Client: My starting design is a nanobody, numbered sequentially along the chain: DVQLVESGGGSVQAGGSLRLSCAASGRGFYIVNMAWFRQAPGKEREFVVAINWDDGITSYADSVKGRFTISVDNAKDTVYLQMNSLKPEDTAVYYCAAAFEDSETQDLKVYWGLGTQVTVSS

Its target is a Hyphomicrobiales transcriptional regulatory protein, a nodulation competitiveness determinant: MTNESDTRSAELAELTADIVSAYVSNNPLPVSGLPDVIASVHASLSGLGTPIPPVAEPQTPAVNPKKSVTPDFIICLEDGKKFKSLKRHLSTDFGLTPDAYRAKWNLPHDYPMTAPNYAAQRSQLAKSIGLGRKAEPVAPAKKARKRNVKA

Predicted complex (target, then binder):
């Protein structure tokens, strides 16, 4: 049985040759420039959604987005791996900002980048080393906590 | 393991300035927060200033607001404390504290430096 990858590669080479031949028939090109033109045409054809389309194809999430957030971790929809905080992973491995990630997977605007318990741990740790503390002028915050989230 | 090394302490006359540095060294961590505390002889350690590494949000003790400024150098994993208009009551050992996230497990830990002496004479 013929390998589809081998057939596609041969077709792509033929199309590339045809386009380049047509181009040089009407556009003077030194032989030294020919490899660049061939590579450019081949890359453009490869990007037309044939053997391996760009990530323009709809992707299924690695897990159900509604089940991706747990108290202790968030499951990354790109690769199914568990993280306490996603932001650095998305930037480093996928080049995605939090907003781009939410848009890609149709997530709510308030979809967390940090698991709830981990966010609480970071907040408690920050308070233990003084971040957000001002000689106890924040006593009203305890009363505001009883009224839930202000924002 | 992570280490915090303070530097920049010394003696200065009232009204003078000093700049403290705290450098984090080690591998396999990300800095979450850094803070300065101080302890004068016979007193409890007190909060001076903290900074959230990600967004730069700061918190200052009222006693130092307007005189002290915290800043960071992400490339060097270093926090600075610029201390201006120093007063004799600022005399203390200044300690750096930092919260770290393990790069593999994301576990959180706090480390403390050994401290640097600041002396402000009248």
């Amino acid at each position: 049985m013929t390998n589809e990858s081998d057939t596609r590669s041969a077709e792509l080479a033929e199309l590339t040759a045809d386009i380049v031949s047509a181009y040089v028939s009407n556009n003077p090109l030194p032989v030294s420039g020919l490899p660049d033109v061939i590579a450019s045409v081949h890359a453009s054809l490869s990007g037309l959604g044939t053997p391996i389309p760009p990530v323009a194809e709809p992707q299924t999430p690695a897990v159900n987005p509604k089940k991706s957030v747990t108290p202790d971790f968030i499951i990354c929809l790109e690769d199914g791996k568990k993280f306490k905080s996603l932001k650095r992973h998305l930037s480093t491995d996928f080049g995605l900002t939090p907003d781009a990630y939410r848009a890609k997977w149709n997530l709510p605007h308030d979809y967390p980048m940090t698991a709830p318990n981990y966010a609480a741990q970071r907040s408690q740790l920050a308070k233990s080393i003084g971040l957000g503390r001002k000689a106890e002028p924040v006593a009203p915050a305890k009363k505001a906590r009883k009224r839930n989230v202000k924002a | 393991d992570v280490q915090l090394v303070e530097s920049g302490g010394g003696s200065v006359q009232a009204g003078g300035s000093l700049r403290l540095s705290c450098a984090a060294s080690g591998r396999g961590f990300y800095i979450v927060n850094m803070a300065w505390f101080r302890q004068a002889p016979g007193k409890e350690r007190e909060f001076v200033v903290a900074i959230n590494w990600d967004d730069g949000i700061t918190s200052y003790a009222d006693s130092v607001k307007g005189r002290f400024t915290i800043s960071v150098d992400n490339a060097k994993d270093t926090v600075y404390l610029q201390m201006n208009s120093l007063k004799p009551e600022d005399t203390a050992v200044y300690y750096c504290a930092a919260a770290f996230e393990d790069s593999e497990t994301q576990d959180l830990k706090v480390y403390w430096g050994l401290g640097t002496q600041v002396t402000v004479s009248s």

How does the binder sit?

Consultant: All structures and binding effects here are computed, and none is measured. In CDR3, binder A99, L108 and V110 gather around target L125, with L108 also against target Y118, Q121 and R122. Binder E101 and D107 form salt bridges with target R88 and K84, respectively. Binder F37, F47 and A50 cover target I129, G130 and L131.

Client: Does Y30S+N52Y give the target a stronger partner than the starting design?

Consultant: No, a weaker one is predicted. Binder Y30 originally rests against target R88, and binder N52 grazes target R122 and L131. The variant cannot be placed reliably, so either the lost ring or the added one could be responsible.

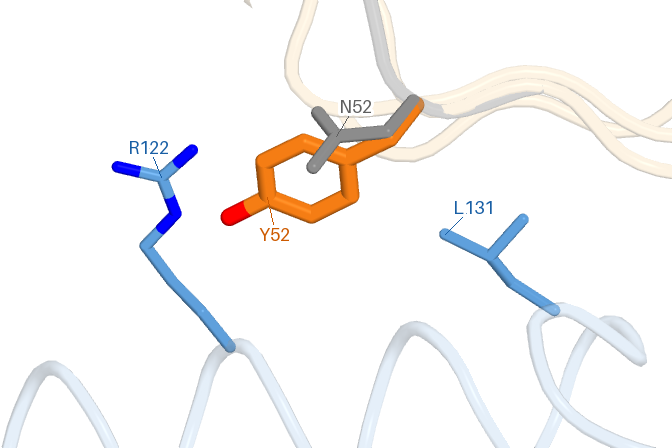
N52Y is overlaid on the earlier pose near target R122 and L131, with the old side chain gray, the new orange and the target's residues blue. Here and below, any dashes link polar atoms that lie close in one sampled model; the text counts only contacts that most of the models share.

Client: What is the expected affinity change for N33P+I57M+E101Y?

Consultant: A decrease is expected. Binder N33 and I57 make only light contacts, but E101 pairs with target R88 and hydrogen-bonds to target Y118. Losing its charge may hurt, as may proline's backbone constraint, though no dependable pose shows which.

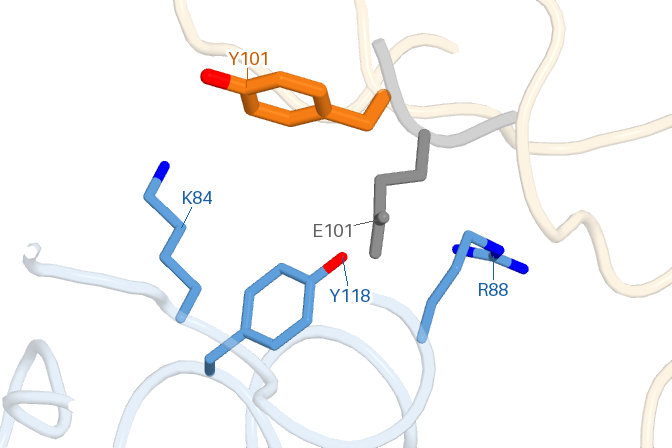
E101Y is overlaid on the earlier pose beside target K84, R88 and Y118.

Client: Would you expect N33D+D107E to loosen the binder's hold?

Consultant: No, the predicted hold is about the same. Binder D33 sits more closely against target I129 and L131, but binder E107 loses the salt bridge to target K84 despite keeping the charge. The effects may cancel, and the starting design stays.

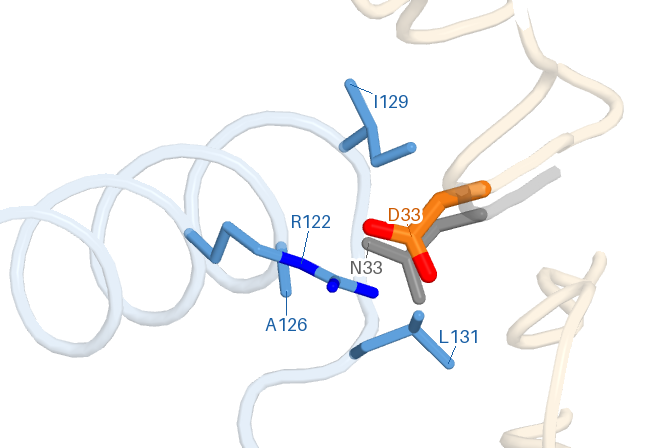
N33D is shown with target R122, A126, I129 and L131.

Client: Does A99L make the association less stable?

Consultant: No, the modelled association becomes more stable, making this the running best. Alanine meets target L125, while leucine also reaches A126, probably filling hydrophobic space along that helix. The binder shifts, bringing its Q106 against target Y118.

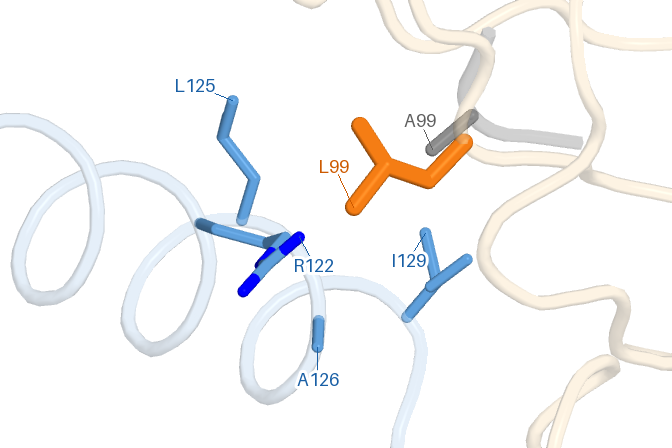
A99L is shown with target R122, L125, A126 and I129.

Client: Does N52H+D107Y+L108R make a stronger partner than the running best?

Consultant: No, a far weaker one is predicted. The substitutions alter binder N52 against target L131, remove the acid facing target K84, and put a charge where binder L108 nestles among target Y118, Q121, R122 and L125. No reliable pose emerges, and their effects cannot be separated here.

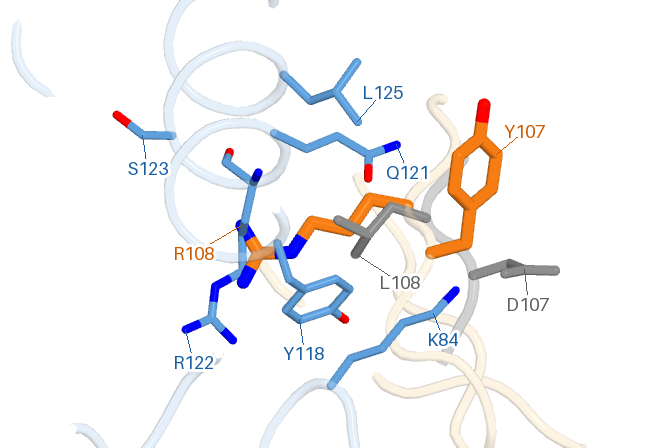
L108R+D107Y is overlaid on the earlier pose near target K84, Y118, R122 and L125.

Client: How should affinity change with I51V+N52L+L99I?

Consultant: It is predicted to fall. Binder I99 adds target I129 to its contacts, but binder A35 loses that residue, and positions 51 and 52 leave target L131. Binder S59 also loses a hydrogen bond to the backbone of target R133. The losses plausibly outweigh the gain.

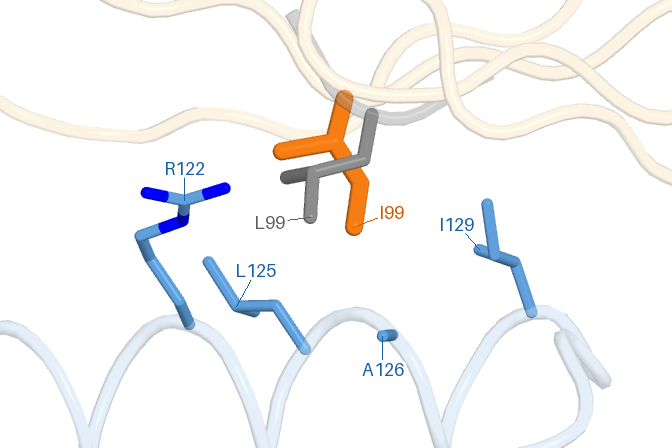
L99I is shown with target R122, L125, A126 and I129.

Client: Would V32L+D54E loosen the hold?

Consultant: No, it tightens the predicted hold, and both substitutions carry forward. Binder L32 lies against target R122, as valine does. Binder D54 has no lasting contact, whereas the longer E54 forms a salt bridge with target K87, and its backbone hydrogen-bonds to target R145. That reach may outweigh hydrogen bonds lost elsewhere, though neither substitution appears alone.

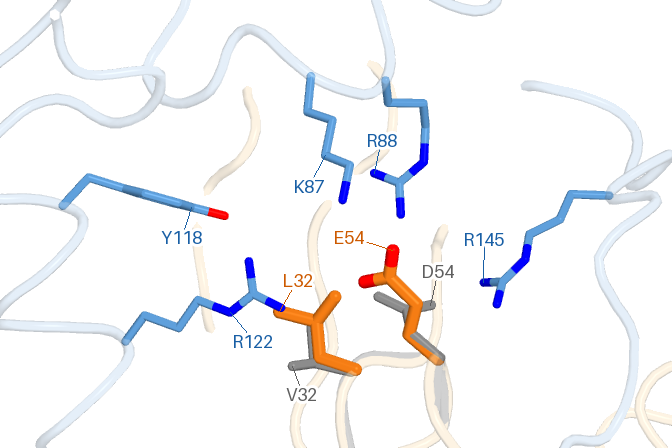
D54E+V32L is shown near target K87, R122 and R145, with the old binder overlaid on the new pose.

Client: Does N52E+F100I+K109S destabilize the association?

Consultant: No, computed stability rises, and this becomes the running best. Binder E52 rests against target L131, which asparagine only brushes. Binder positions 100 and 109 have no persistent target contact before or after, but could contribute by shaping CDR3.

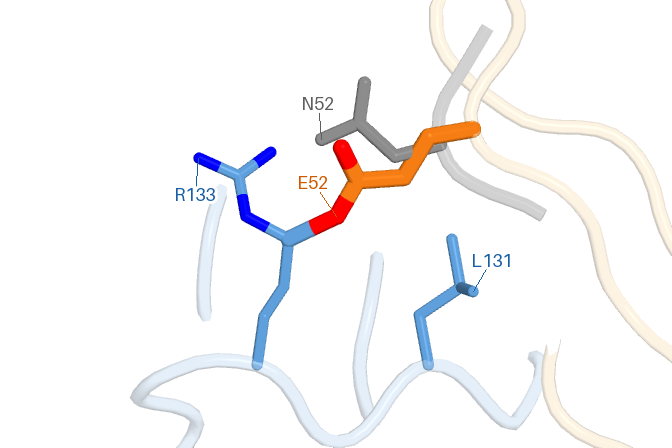
N52E is shown with target L131 and R133.

Client: Does V110F give the target a stronger partner?

Consultant: No, the prediction is a weaker one. Valine contacts target L125 and I129, while phenylalanine keeps only I129, and binder L99 comes away from target A126. The ring seems too bulky for this spot.

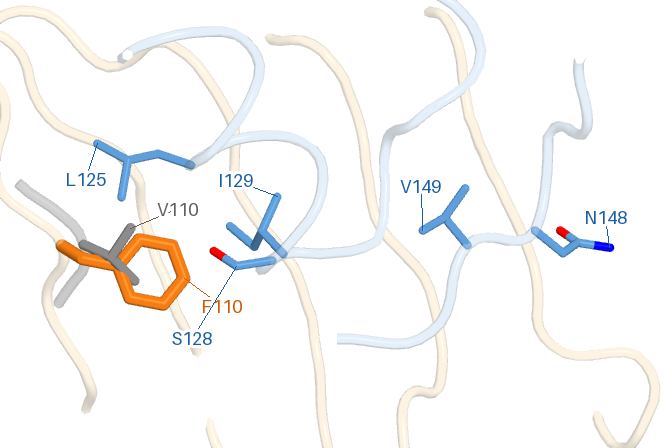
V110F is shown with target L125, S128 and I129.

Client: What affinity change is expected from I51F+E101M?

Consultant: A predicted decrease. Binder position 51 skims target L131 either way. Uncharged M101 loses both the salt bridge to target R88 and the hydrogen bond to target Y118. That is the likelier cause, although binder E52 also slips off target L131.

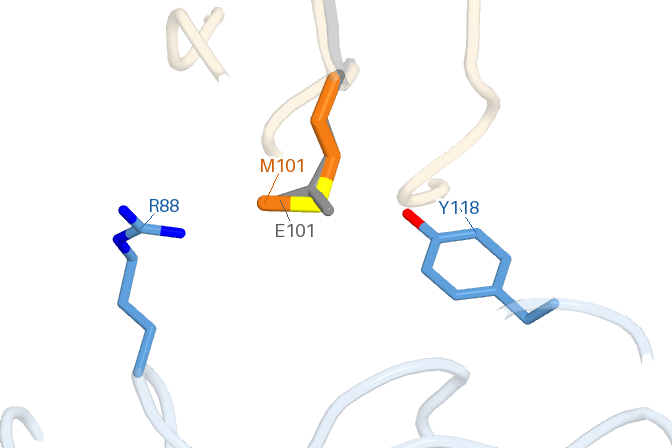
E101M is shown with target R88 and Y118.

Client: Would you expect N33A to loosen the hold?

Consultant: No, the modelled hold tightens, and A33 joins the running best. Asparagine presses against target L131, while alanine only grazes it and I129. The contacts do not explain the gain, though a small nonpolar residue may settle more easily beside these hydrophobic side chains.

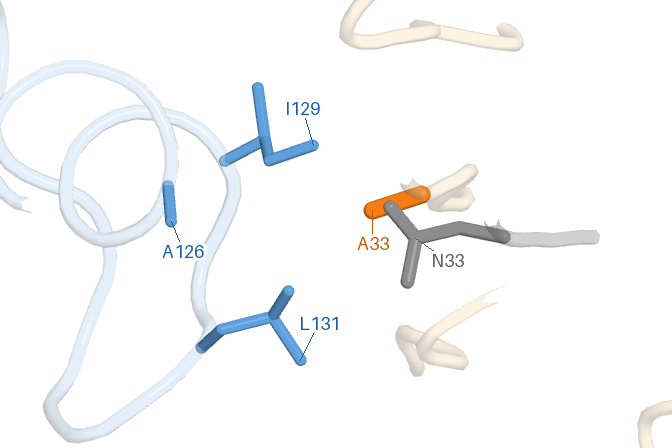
N33A is shown with target A126, I129 and L131.

Client: Does T105Y+Y111L make the association less stable?

Consultant: No, predicted stability is about the same, so neither is kept. Binder position 105 brushes target K84 with either side chain, and position 111 loses only a glancing contact with target R147. Both seem peripheral.

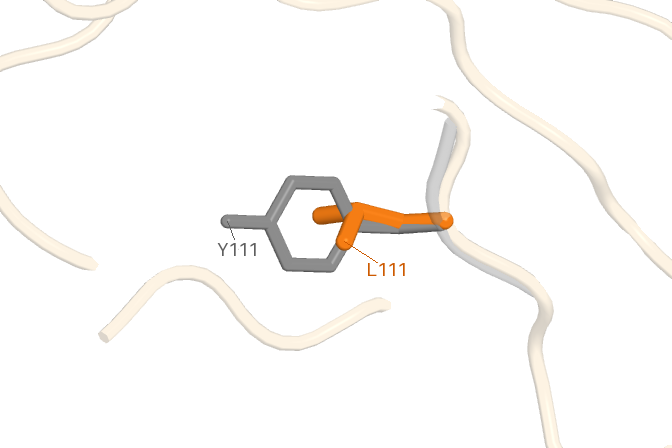
Y111L is shown with the old binder overlaid on the new pose and no target residue close enough to draw.

Client: Is I51V+L99F a stronger partner than the running best?

Consultant: No, it is computed to be weaker. Binder F99 adds target R122 and I129 to leucine's contacts, while binder V51 loses a faint contact with target L131. The ring may crowd the helix, but both replacements of L99 come with I51V, which could also be responsible.

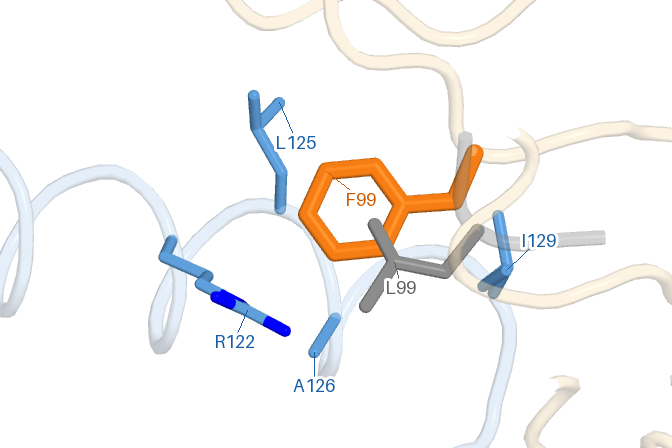
L99F is shown with target R122, L125, A126 and I129.

Client: What is the expected affinity change for R27F+A33W+A50G?

Consultant: Expected affinity drops. Binder W33 covers target I129 through L131 and hydrogen-bonds to the I129 backbone, but binder A35, F47 and V110 all lose their packing on I129. Binder G50 gives up target L131, and binder F27 a light touch on target K150. Tryptophan may displace more than it adds, though the glycine could matter too.

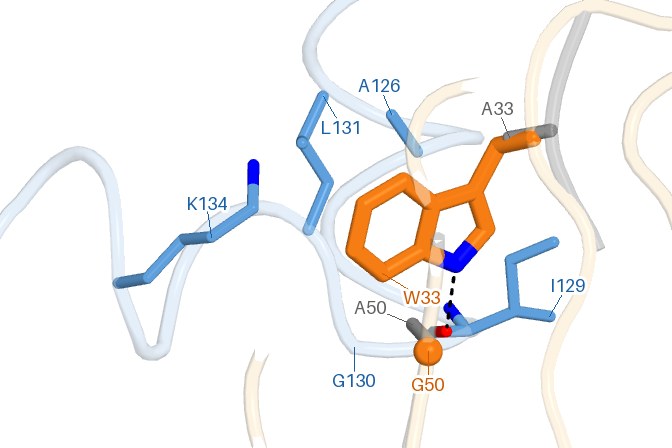
A33W+A50G is shown with target I129, G130 and L131.

Client: Would L108R alone loosen the hold?

Consultant: Yes, the predicted hold loosens greatly. Leucine fits against target Y118, Q121 and R122, while the arginine variant has no trustworthy pose. A long, positive side chain probably disrupts that packing and repels target R122.

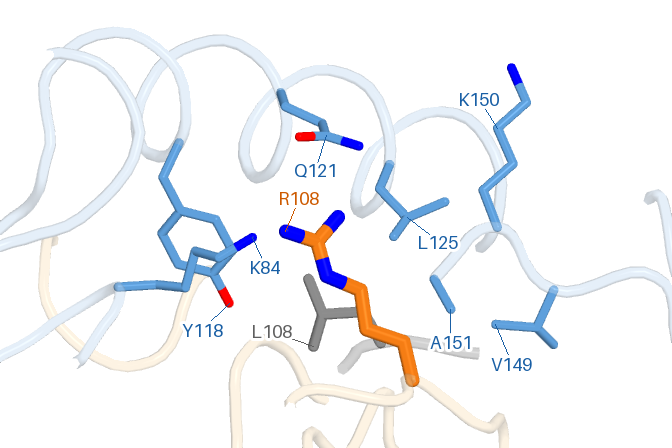
L108R is shown with target K84, Y118, Q121 and L125.

Client: Does R27K+S59Y destabilize the association?

Consultant: No, modelled stability hardly changes, and the running best stays. Binder S59 only skims target G130, whereas tyrosine lies against target L131 and G132. Binder K27 loses a marginal contact with target K150. The added packing brings no evident net benefit.

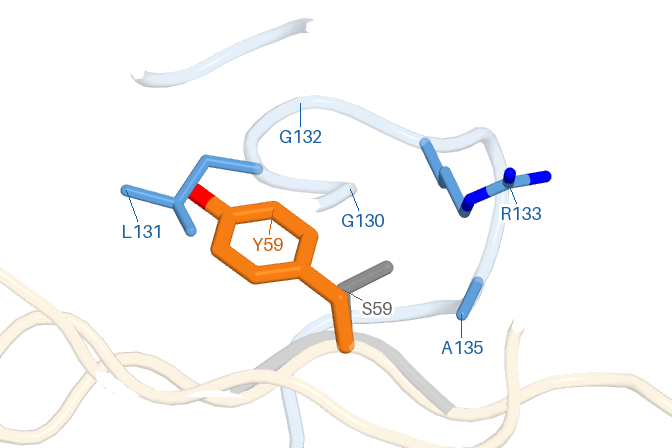
S59Y is shown near target G130, L131 and G132, with the old binder overlaid on the new pose.

Client: Does Y111D give the target a stronger partner?

Consultant: No, an equivalent one is predicted, and it is not kept. Tyrosine grazes target R147, and aspartate finds no lasting partner despite the basic residues nearby.

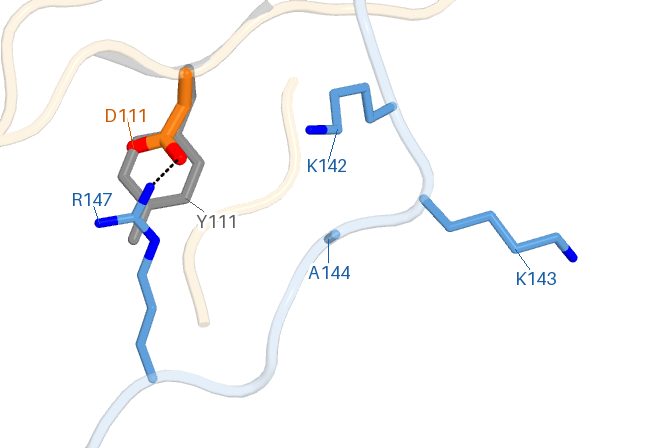
Y111D is shown with target K142, K143, A144 and R147.

Client: Which design is best overall?

Consultant: The one carrying V32L+N33A+N52E+D54E+A99L+F100I+K109S, which has a confidently modelled interface and is predicted to bind far better than the start: DVQLVESGGGSVQAGGSLRLSCAASGRGFYILAMAWFRQAPGKEREFVVAIEWEDGITSYADSVKGRFTISVDNAKDTVYLQMNSLKPEDTAVYYCAALIEDSETQDLSVYWGLGTQVTVSS

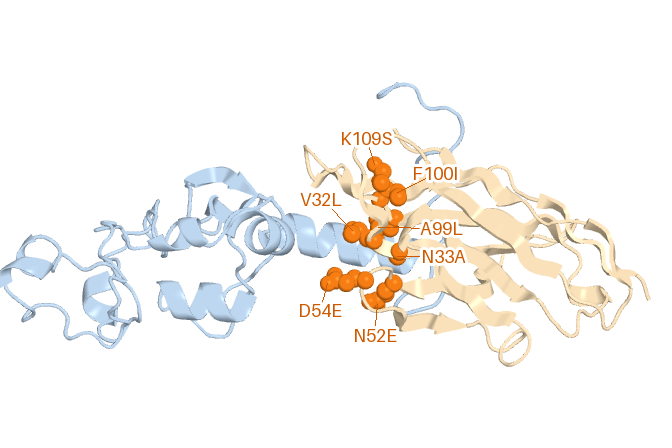
The final complex shows the target in pale blue and the binder in pale orange, with side chains that differ from the start as orange spheres.

Client: What does this target want from a binder?

Consultant: The predictions favor moderately sized aliphatic side chains along the target's helical face from Y118 to I129: leucine at binder positions 99 and 108, and valine at 110. Around target I129 to L131, they favor a small alanine at binder position 33, alongside binder F37, F47 and A50.

They also favor acids that reach the target's basic residues, with binder E54, E101 and D107 meeting target K87, R88 and K84, respectively, although that evidence comes from combined substitutions.

They argue most clearly against arginine at binder position 108 and phenylalanine at 110, and more tentatively against removing E101 or putting large rings at 33 or 99. Binder positions 105 and 111 appear tolerant, and extra contact alone does not ensure better predicted binding.